The target was a bacterial UPF0175 family protein.

Target sequence: MTVEISDQIINQSGVSGKEILLRAAIALFQEERLTLGQASQLAGLHQFEFQKELAARNIPIHYTEEQFHNDLRTIASIK

Starting minibinder sequence: SSLVDEFSKALKKLVKIAKKRGEKDVAKRLKSTGVRLLSALAAIEEGDDDFSETTREQVLTIAHVIINNPESLLAQ

Modelled complex:
């Protein structure tokens, strides 16, 4: 699927196509229409960069202490 | 924040190293775990986390270890 947006509207607003994709990805992620991986792909960003954009906007991902302790075991097992 | 930025850079390097070694399952686990750790670190720096003091200290310790020695996690 492709979406066409007038260059005139974009130039007048000063908003880049990259920023439009980012804002769309964030909105769809918040609405639970896209996973974090899908949203980052739509934004054209590495998942770590997409998470930084969420953090800058105070949009949390759900992350409990139990999940953190599981992640500790994952990190420890990488060796 | 500079700590979140440094951690993000270190995580990217670590994922690249795992991929170059042909360890694709490791790279996948690092990416998913890394996203969650970045979220936790950002919340801690903003004062918005719900973690216990012990868990908060563990997140900060892991972030500093990875920032300072990303390649050492895959040394073997």
């Amino acid at each position: 699927m492709t979406v066409e947006i007038s260059d005139q509207i974009i130039n007048q607003s000063g908003v880049s196509g990259k920023e439009i994709l980012l804002r769309a990805a964030i909105a769809l992620f918040q609405e639970e229409r896209l996973t974090l991986g899908q949203a980052s792909q739509l934004a054209g960003l590495h998942q770590f960069e997409f998470q930084k954009e969420l953090a800058a906007r105070n949009i949390p991902i759900h992350y409990t202490e139990e999940q953190f302790h599981n992640d500790l075991r994952t990190i420890a097992s990488i060796k | 924040s500079s700590l979140v930025d440094e951690f993000s850079k270190a995580l990217k390097k670590l994922v690249k190293i795992a991929k170059k070694r042909g360890e694709k399952d490791v790279a996948k686990r690092l990416k998913s775990t890394g996203v969650r750790l970045l979220s936790a670190l950002a919340a801690i720096e903003e004062g918005d986390d719900d973690f216990s003091e012990t868990t908060r200290e563990q997140v900060l310790t892991i972030a500093h270890v990875i920032i300072n020695n990303p390649e050492s996690l895959l040394a073997q």

All structures and binding effects described here are computed estimates, which only experiment could confirm.

## Mutant 1: positions 29 and 73

Changing binder arginine 29 to histidine together with leucine 73 to phenylalanine was predicted to be beneficial. In helix 2, His29 kept the arginine's contact with target Thr74. In helix 4, Leu73 had only grazed target Ile78 and Lys79, whereas Phe73 packed against Ile75 and Lys79. This mutant alone could not apportion the credit, and both substitutions entered the baseline.

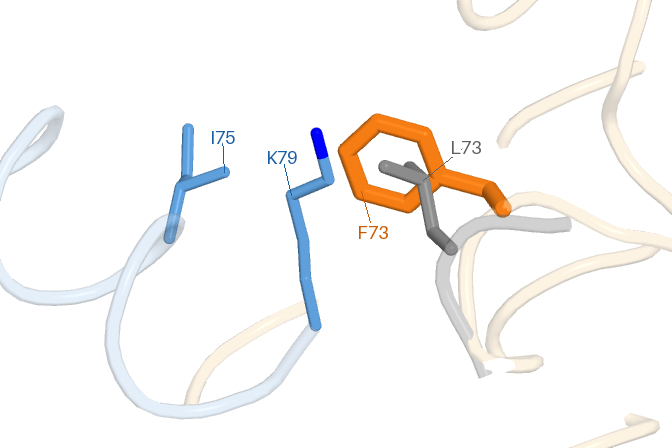
Leucine 73 to phenylalanine beside target Ile75 and Lys79, with the old side chain gray, the new one orange and target residues blue. Here and below, any dashes link polar atoms that lie close in one sampled model; the description keeps to bonds found in a majority of the models.

## Mutant 2: position 36

Substitution of arginine 36 to glutamate, in helix 2, was predicted to be strongly deleterious. The arginine had rested against target Ile61 and Tyr63 and formed a salt bridge with Asp71. The mutant could not be placed reliably, perhaps because the reversed charge repelled that aspartate.

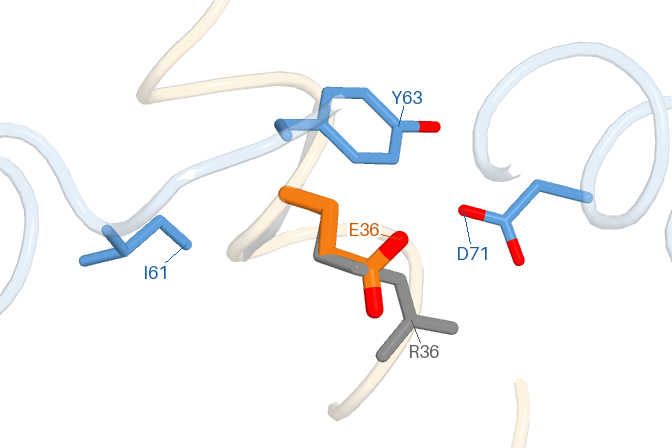
Arginine 36 to glutamate, overlaid on the baseline pose, with target Ile61, Tyr63 and Asp71.

## Mutant 3: position 73

Reverting phenylalanine 73 to leucine was predicted to be deleterious. Packing against target Ile75 and Lys79 gave way to glancing contacts with these residues and Ile78. With His29 unchanged, the comparison suggested that the aromatic ring had contributed to the earlier gain, and Phe73 was retained.

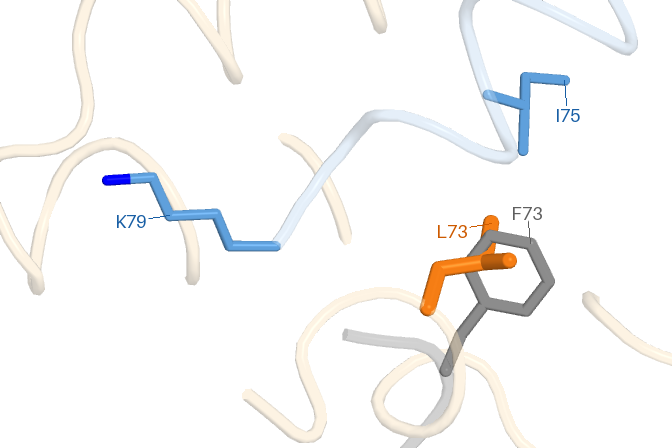
Phenylalanine 73 to leucine near target Ile75 and Lys79.

## Mutant 4: positions 51 and 76

The paired loop substitutions phenylalanine 51 to valine and glutamine 76 to alanine had a strongly deleterious predicted effect. Phe51 had lain against target Glu65, while Gln76 merely brushed Lys79. No dependable binding arrangement emerged. Losing the ring seemed the likelier cause, although the substitutions were not separated.

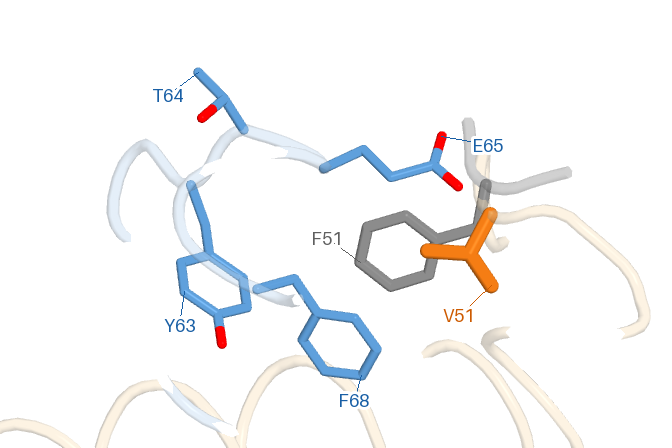
Phenylalanine 51 to valine with target Tyr63, Thr64, Glu65 and Phe68.

## Mutant 5: position 74

Leucine 74 to arginine, in helix 4, was predicted to be deleterious. The leucine had grazed target Ile78, and the arginine made similarly faint contacts with Ile78 and Lys79, while binder Phe73 lost its packing against Lys79. A positive charge near that lysine may have unsettled the region. Leu74 stayed.

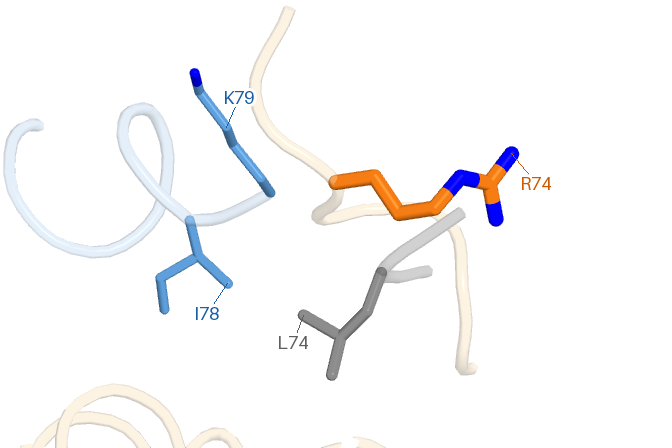
Leucine 74 to arginine near target Ile78 and Lys79.

## Mutant 6: position 51

A beneficial effect was predicted for phenylalanine 51 to tryptophan. Where the phenylalanine had packed only against target Glu65, the larger indole covered Tyr63, Thr64, Glu65 and Phe68. Elsewhere, binder His29 replaced Leu30 against target Ile78, and Phe73 lost its packing against Lys79. The broader aromatic contact probably outweighed the losses, and Trp51 joined the baseline.

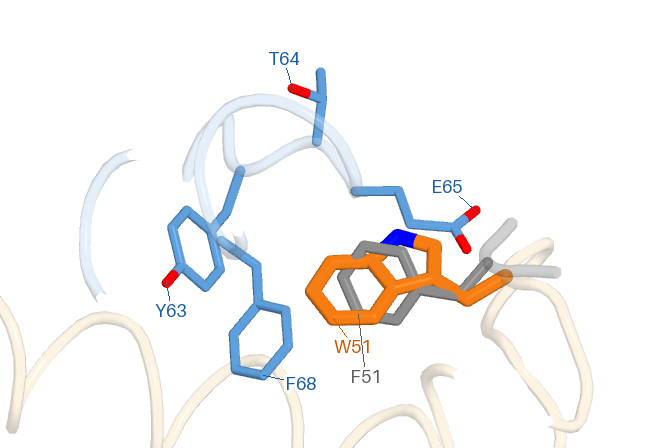
Phenylalanine 51 to tryptophan with target Tyr63, Thr64, Glu65 and Phe68.

## Mutant 7: position 8

In helix 1, serine 8 to threonine was predicted to be neutral. A hydrogen bond to target Glu49 was exchanged for packing against Phe48 and Lys52, so the added methyl group may have offset the lost polar contact. The baseline kept serine.

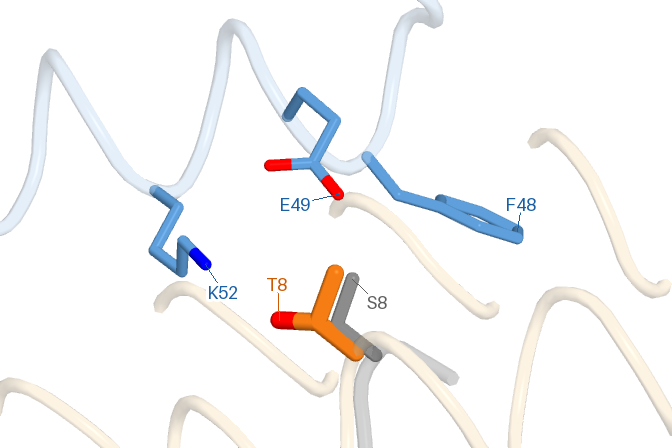
Serine 8 to threonine with target Phe48, Glu49 and Lys52.

## Mutant 8: position 73

With Trp51 present, phenylalanine 73 to leucine gave a neutral prediction. The ring now only skimmed target Ile75, against which the leucine packed. Having already disengaged from target Lys79, phenylalanine apparently had little advantage to surrender, though it remained in the baseline.

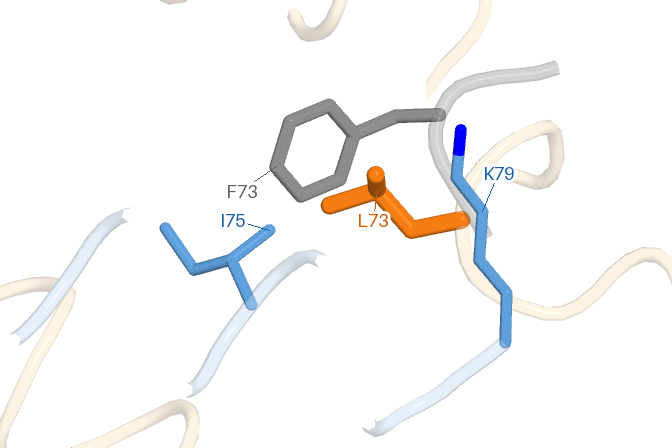
Phenylalanine 73 to leucine beside target Ile75 and Lys79.

## Mutant 9: position 51

Tryptophan 51 to methionine was predicted to be highly deleterious. Coverage of target Tyr63, Thr64, Glu65 and Phe68 shrank to a faint contact with Glu65. Binder Ser52 and Thr55 also lost hydrogen bonds to target Glu65 and His69, respectively, and binder Leu30 replaced His29 against Ile78. New packing of binder Gln58 against target Leu72 did not compensate. The rigid indole, which was retained, appeared to support its neighbours in a way that a flexible chain could not.

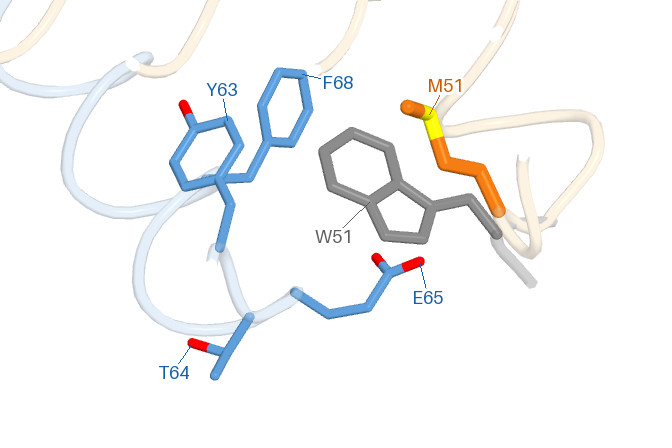
Tryptophan 51 to methionine with target Tyr63, Thr64, Glu65 and Phe68.

## Mutant 10: position 48

The loop substitution aspartate 48 to serine was predicted to be neutral and was not adopted. The aspartate had just reached target Asn58, and the serine made no persistent contact, consistent with a peripheral position.

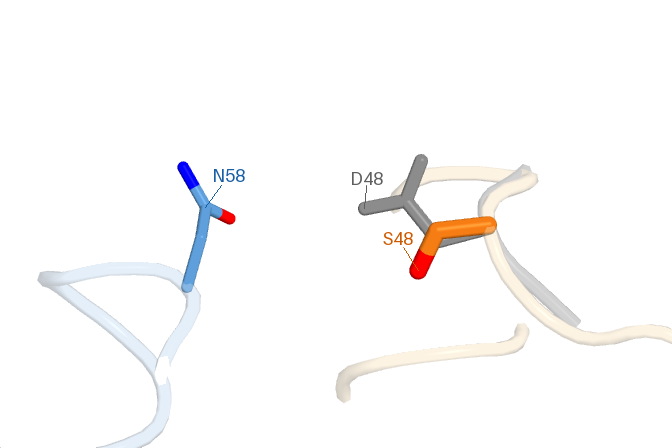
Aspartate 48 to serine near target Asn58.

## Mutant 11: position 76

At the binder's C-terminus, the prediction for glutamine 76 to leucine was neutral. Either side chain only brushed target Lys79, so the added hydrophobicity probably found little surface to bury. Gln76 was kept.

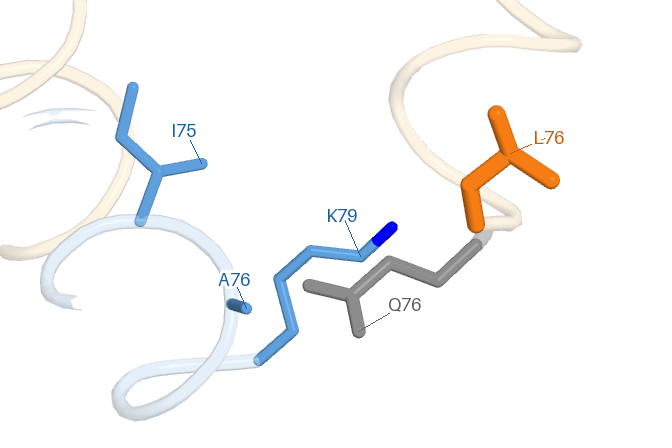
Glutamine 76 to leucine with target Ile75, Ala76 and Lys79.

## Mutant 12: position 8

Serine 8 to aspartate was predicted to be severely deleterious. The serine had hydrogen-bonded to target Glu49, and the mutant yielded no trustworthy model of the complex. Since threonine had been tolerated without that bond, repulsion between the carboxylates was a better explanation than loss of the bond alone.

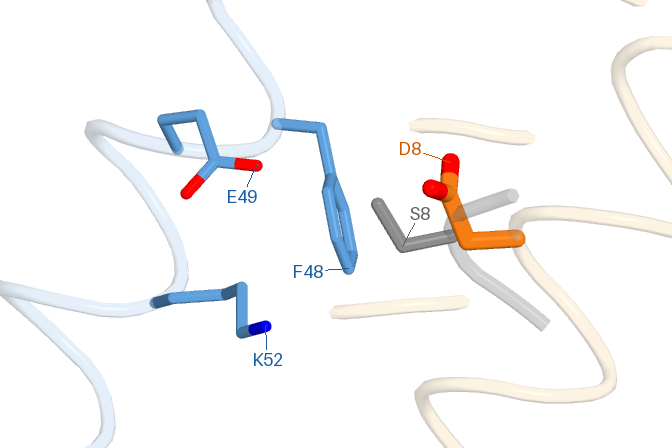
Serine 8 to aspartate with target Phe48, Glu49 and Lys52.

## Mutant 13: position 74

Changing leucine 74 to tyrosine was predicted to be beneficial. The leucine had lightly touched target Lys79, and the tyrosine made no lasting target contact, but neighbouring Phe73 regained its packing against Lys79. The effect was therefore probably indirect, mirroring the loss of that packing with Arg74. Tyr74 was carried forward.

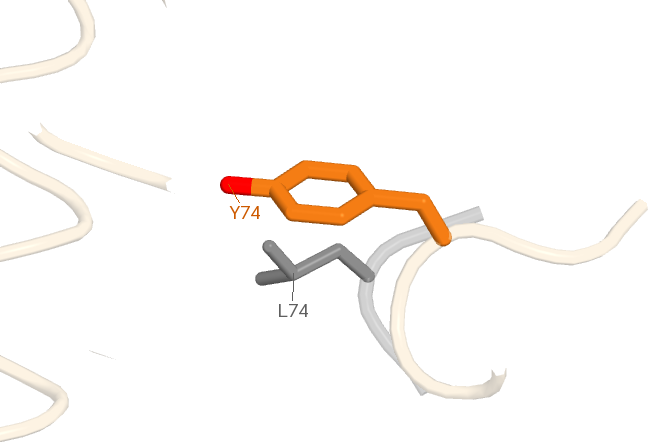
Leucine 74 to tyrosine, with no target residue close enough to be drawn.

## Mutant 14: position 36

For arginine 36 to glutamine, the predicted effect was deleterious. Glutamine preserved packing against target Tyr63 but lost both Ile61 and the salt bridge to Asp71. Together with the larger penalty for glutamate, this suggested that the site favored a long, positively charged side chain. Arg36 remained.

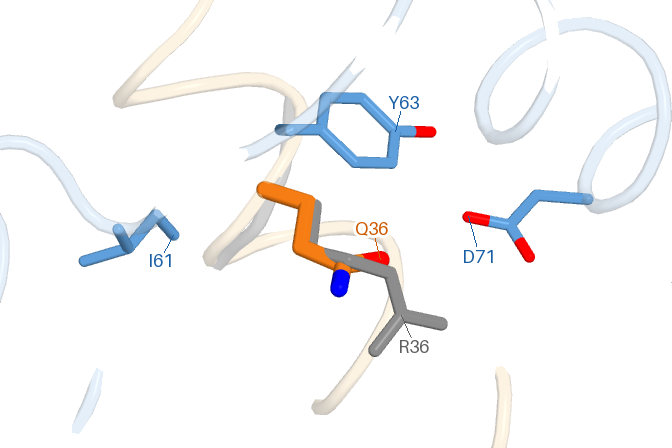
Arginine 36 to glutamine with target Ile61, Tyr63 and Asp71.

## Mutant 15: position 73

In the Tyr74 baseline, phenylalanine 73 to leucine was predicted to be deleterious. Phe73 had packed against target Ile75 and Lys79 and made a backbone hydrogen bond to the latter, whereas leucine held no stable contact. Binder His29 also lost target Thr74, and Arg36 lost Ile61. Across the reversions, phenylalanine thus seemed to matter when it engaged Lys79, and it was again retained.

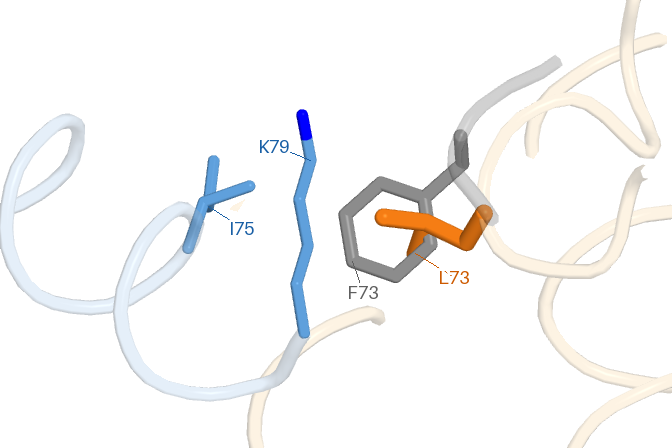
Phenylalanine 73 to leucine with target Ile75 and Lys79.

## Mutant 16: positions 5 and 73

Combining aspartate 5 to alanine with phenylalanine 73 to tryptophan was predicted to be strongly deleterious. In helix 1, the salt bridge to target Lys52 dwindled to a slight touch. Trp73 still packed against target Ile75 and Lys79 but lacked the backbone hydrogen bond. Either loss could have contributed, and neither substitution was kept.

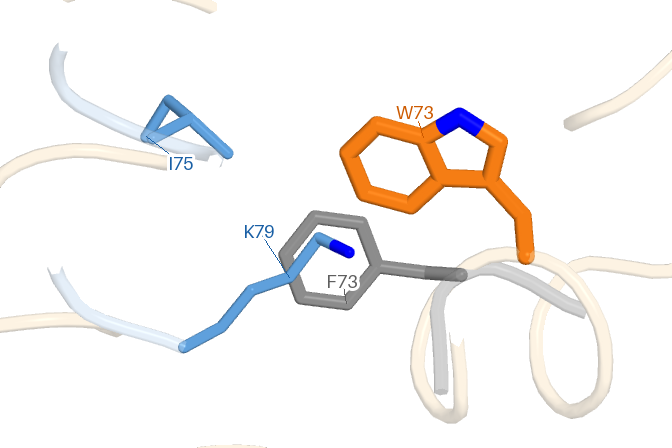
Phenylalanine 73 to tryptophan with target Ile75 and Lys79.

## The final design

The best design was mutant 13, which differed from the start by His29, Trp51, Phe73 and Tyr74. It was predicted to bind far better than the starting minibinder, with a confidently modelled interface.

Final sequence: SSLVDEFSKALKKLVKIAKKRGEKDVAKHLKSTGVRLLSALAAIEEGDDDWSETTREQVLTIAHVIINNPESFYAQ

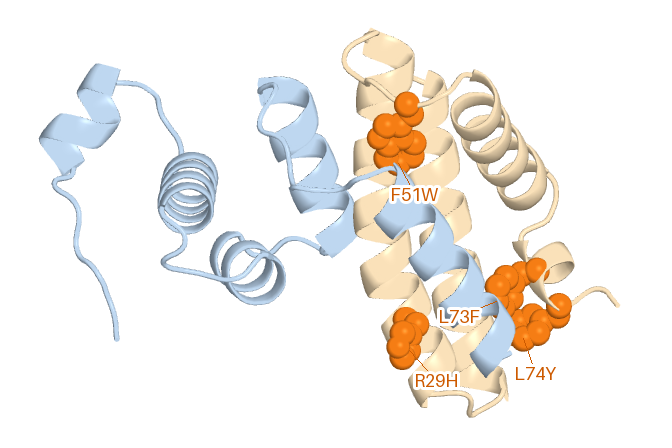
The final complex, with the target pale blue, the binder pale orange and the substituted side chains as orange spheres.

## What the predictions favored

Much of the modelled interface rested on hydrophobic contacts that were never varied. Binder Leu11, Val15, Val35 and Leu38 surrounded target Phe48, while binder Leu37, Val59 and Ile62 met target Phe68. Binder Asp5 and Lys12 formed salt bridges with target Lys52 and Glu49, although neither was tested in isolation.

Among the varied binder positions, the predictions favored a large aromatic at 51, ideally tryptophan, spanning target Tyr63 to Glu65 and Phe68. They also favored arginine at 36 opposite target Asp71, a small uncharged hydroxyl side chain at 8, and phenylalanine at 73 against target Ile75 and Lys79, apparently supported by tyrosine at 74. Positions 48 and 76 tolerated the single substitutions tried, and the contribution of His29 remained unresolved. The predictions argued against acidic residues at 8 or 36, a smaller nonaromatic side chain at 51, and arginine at 74.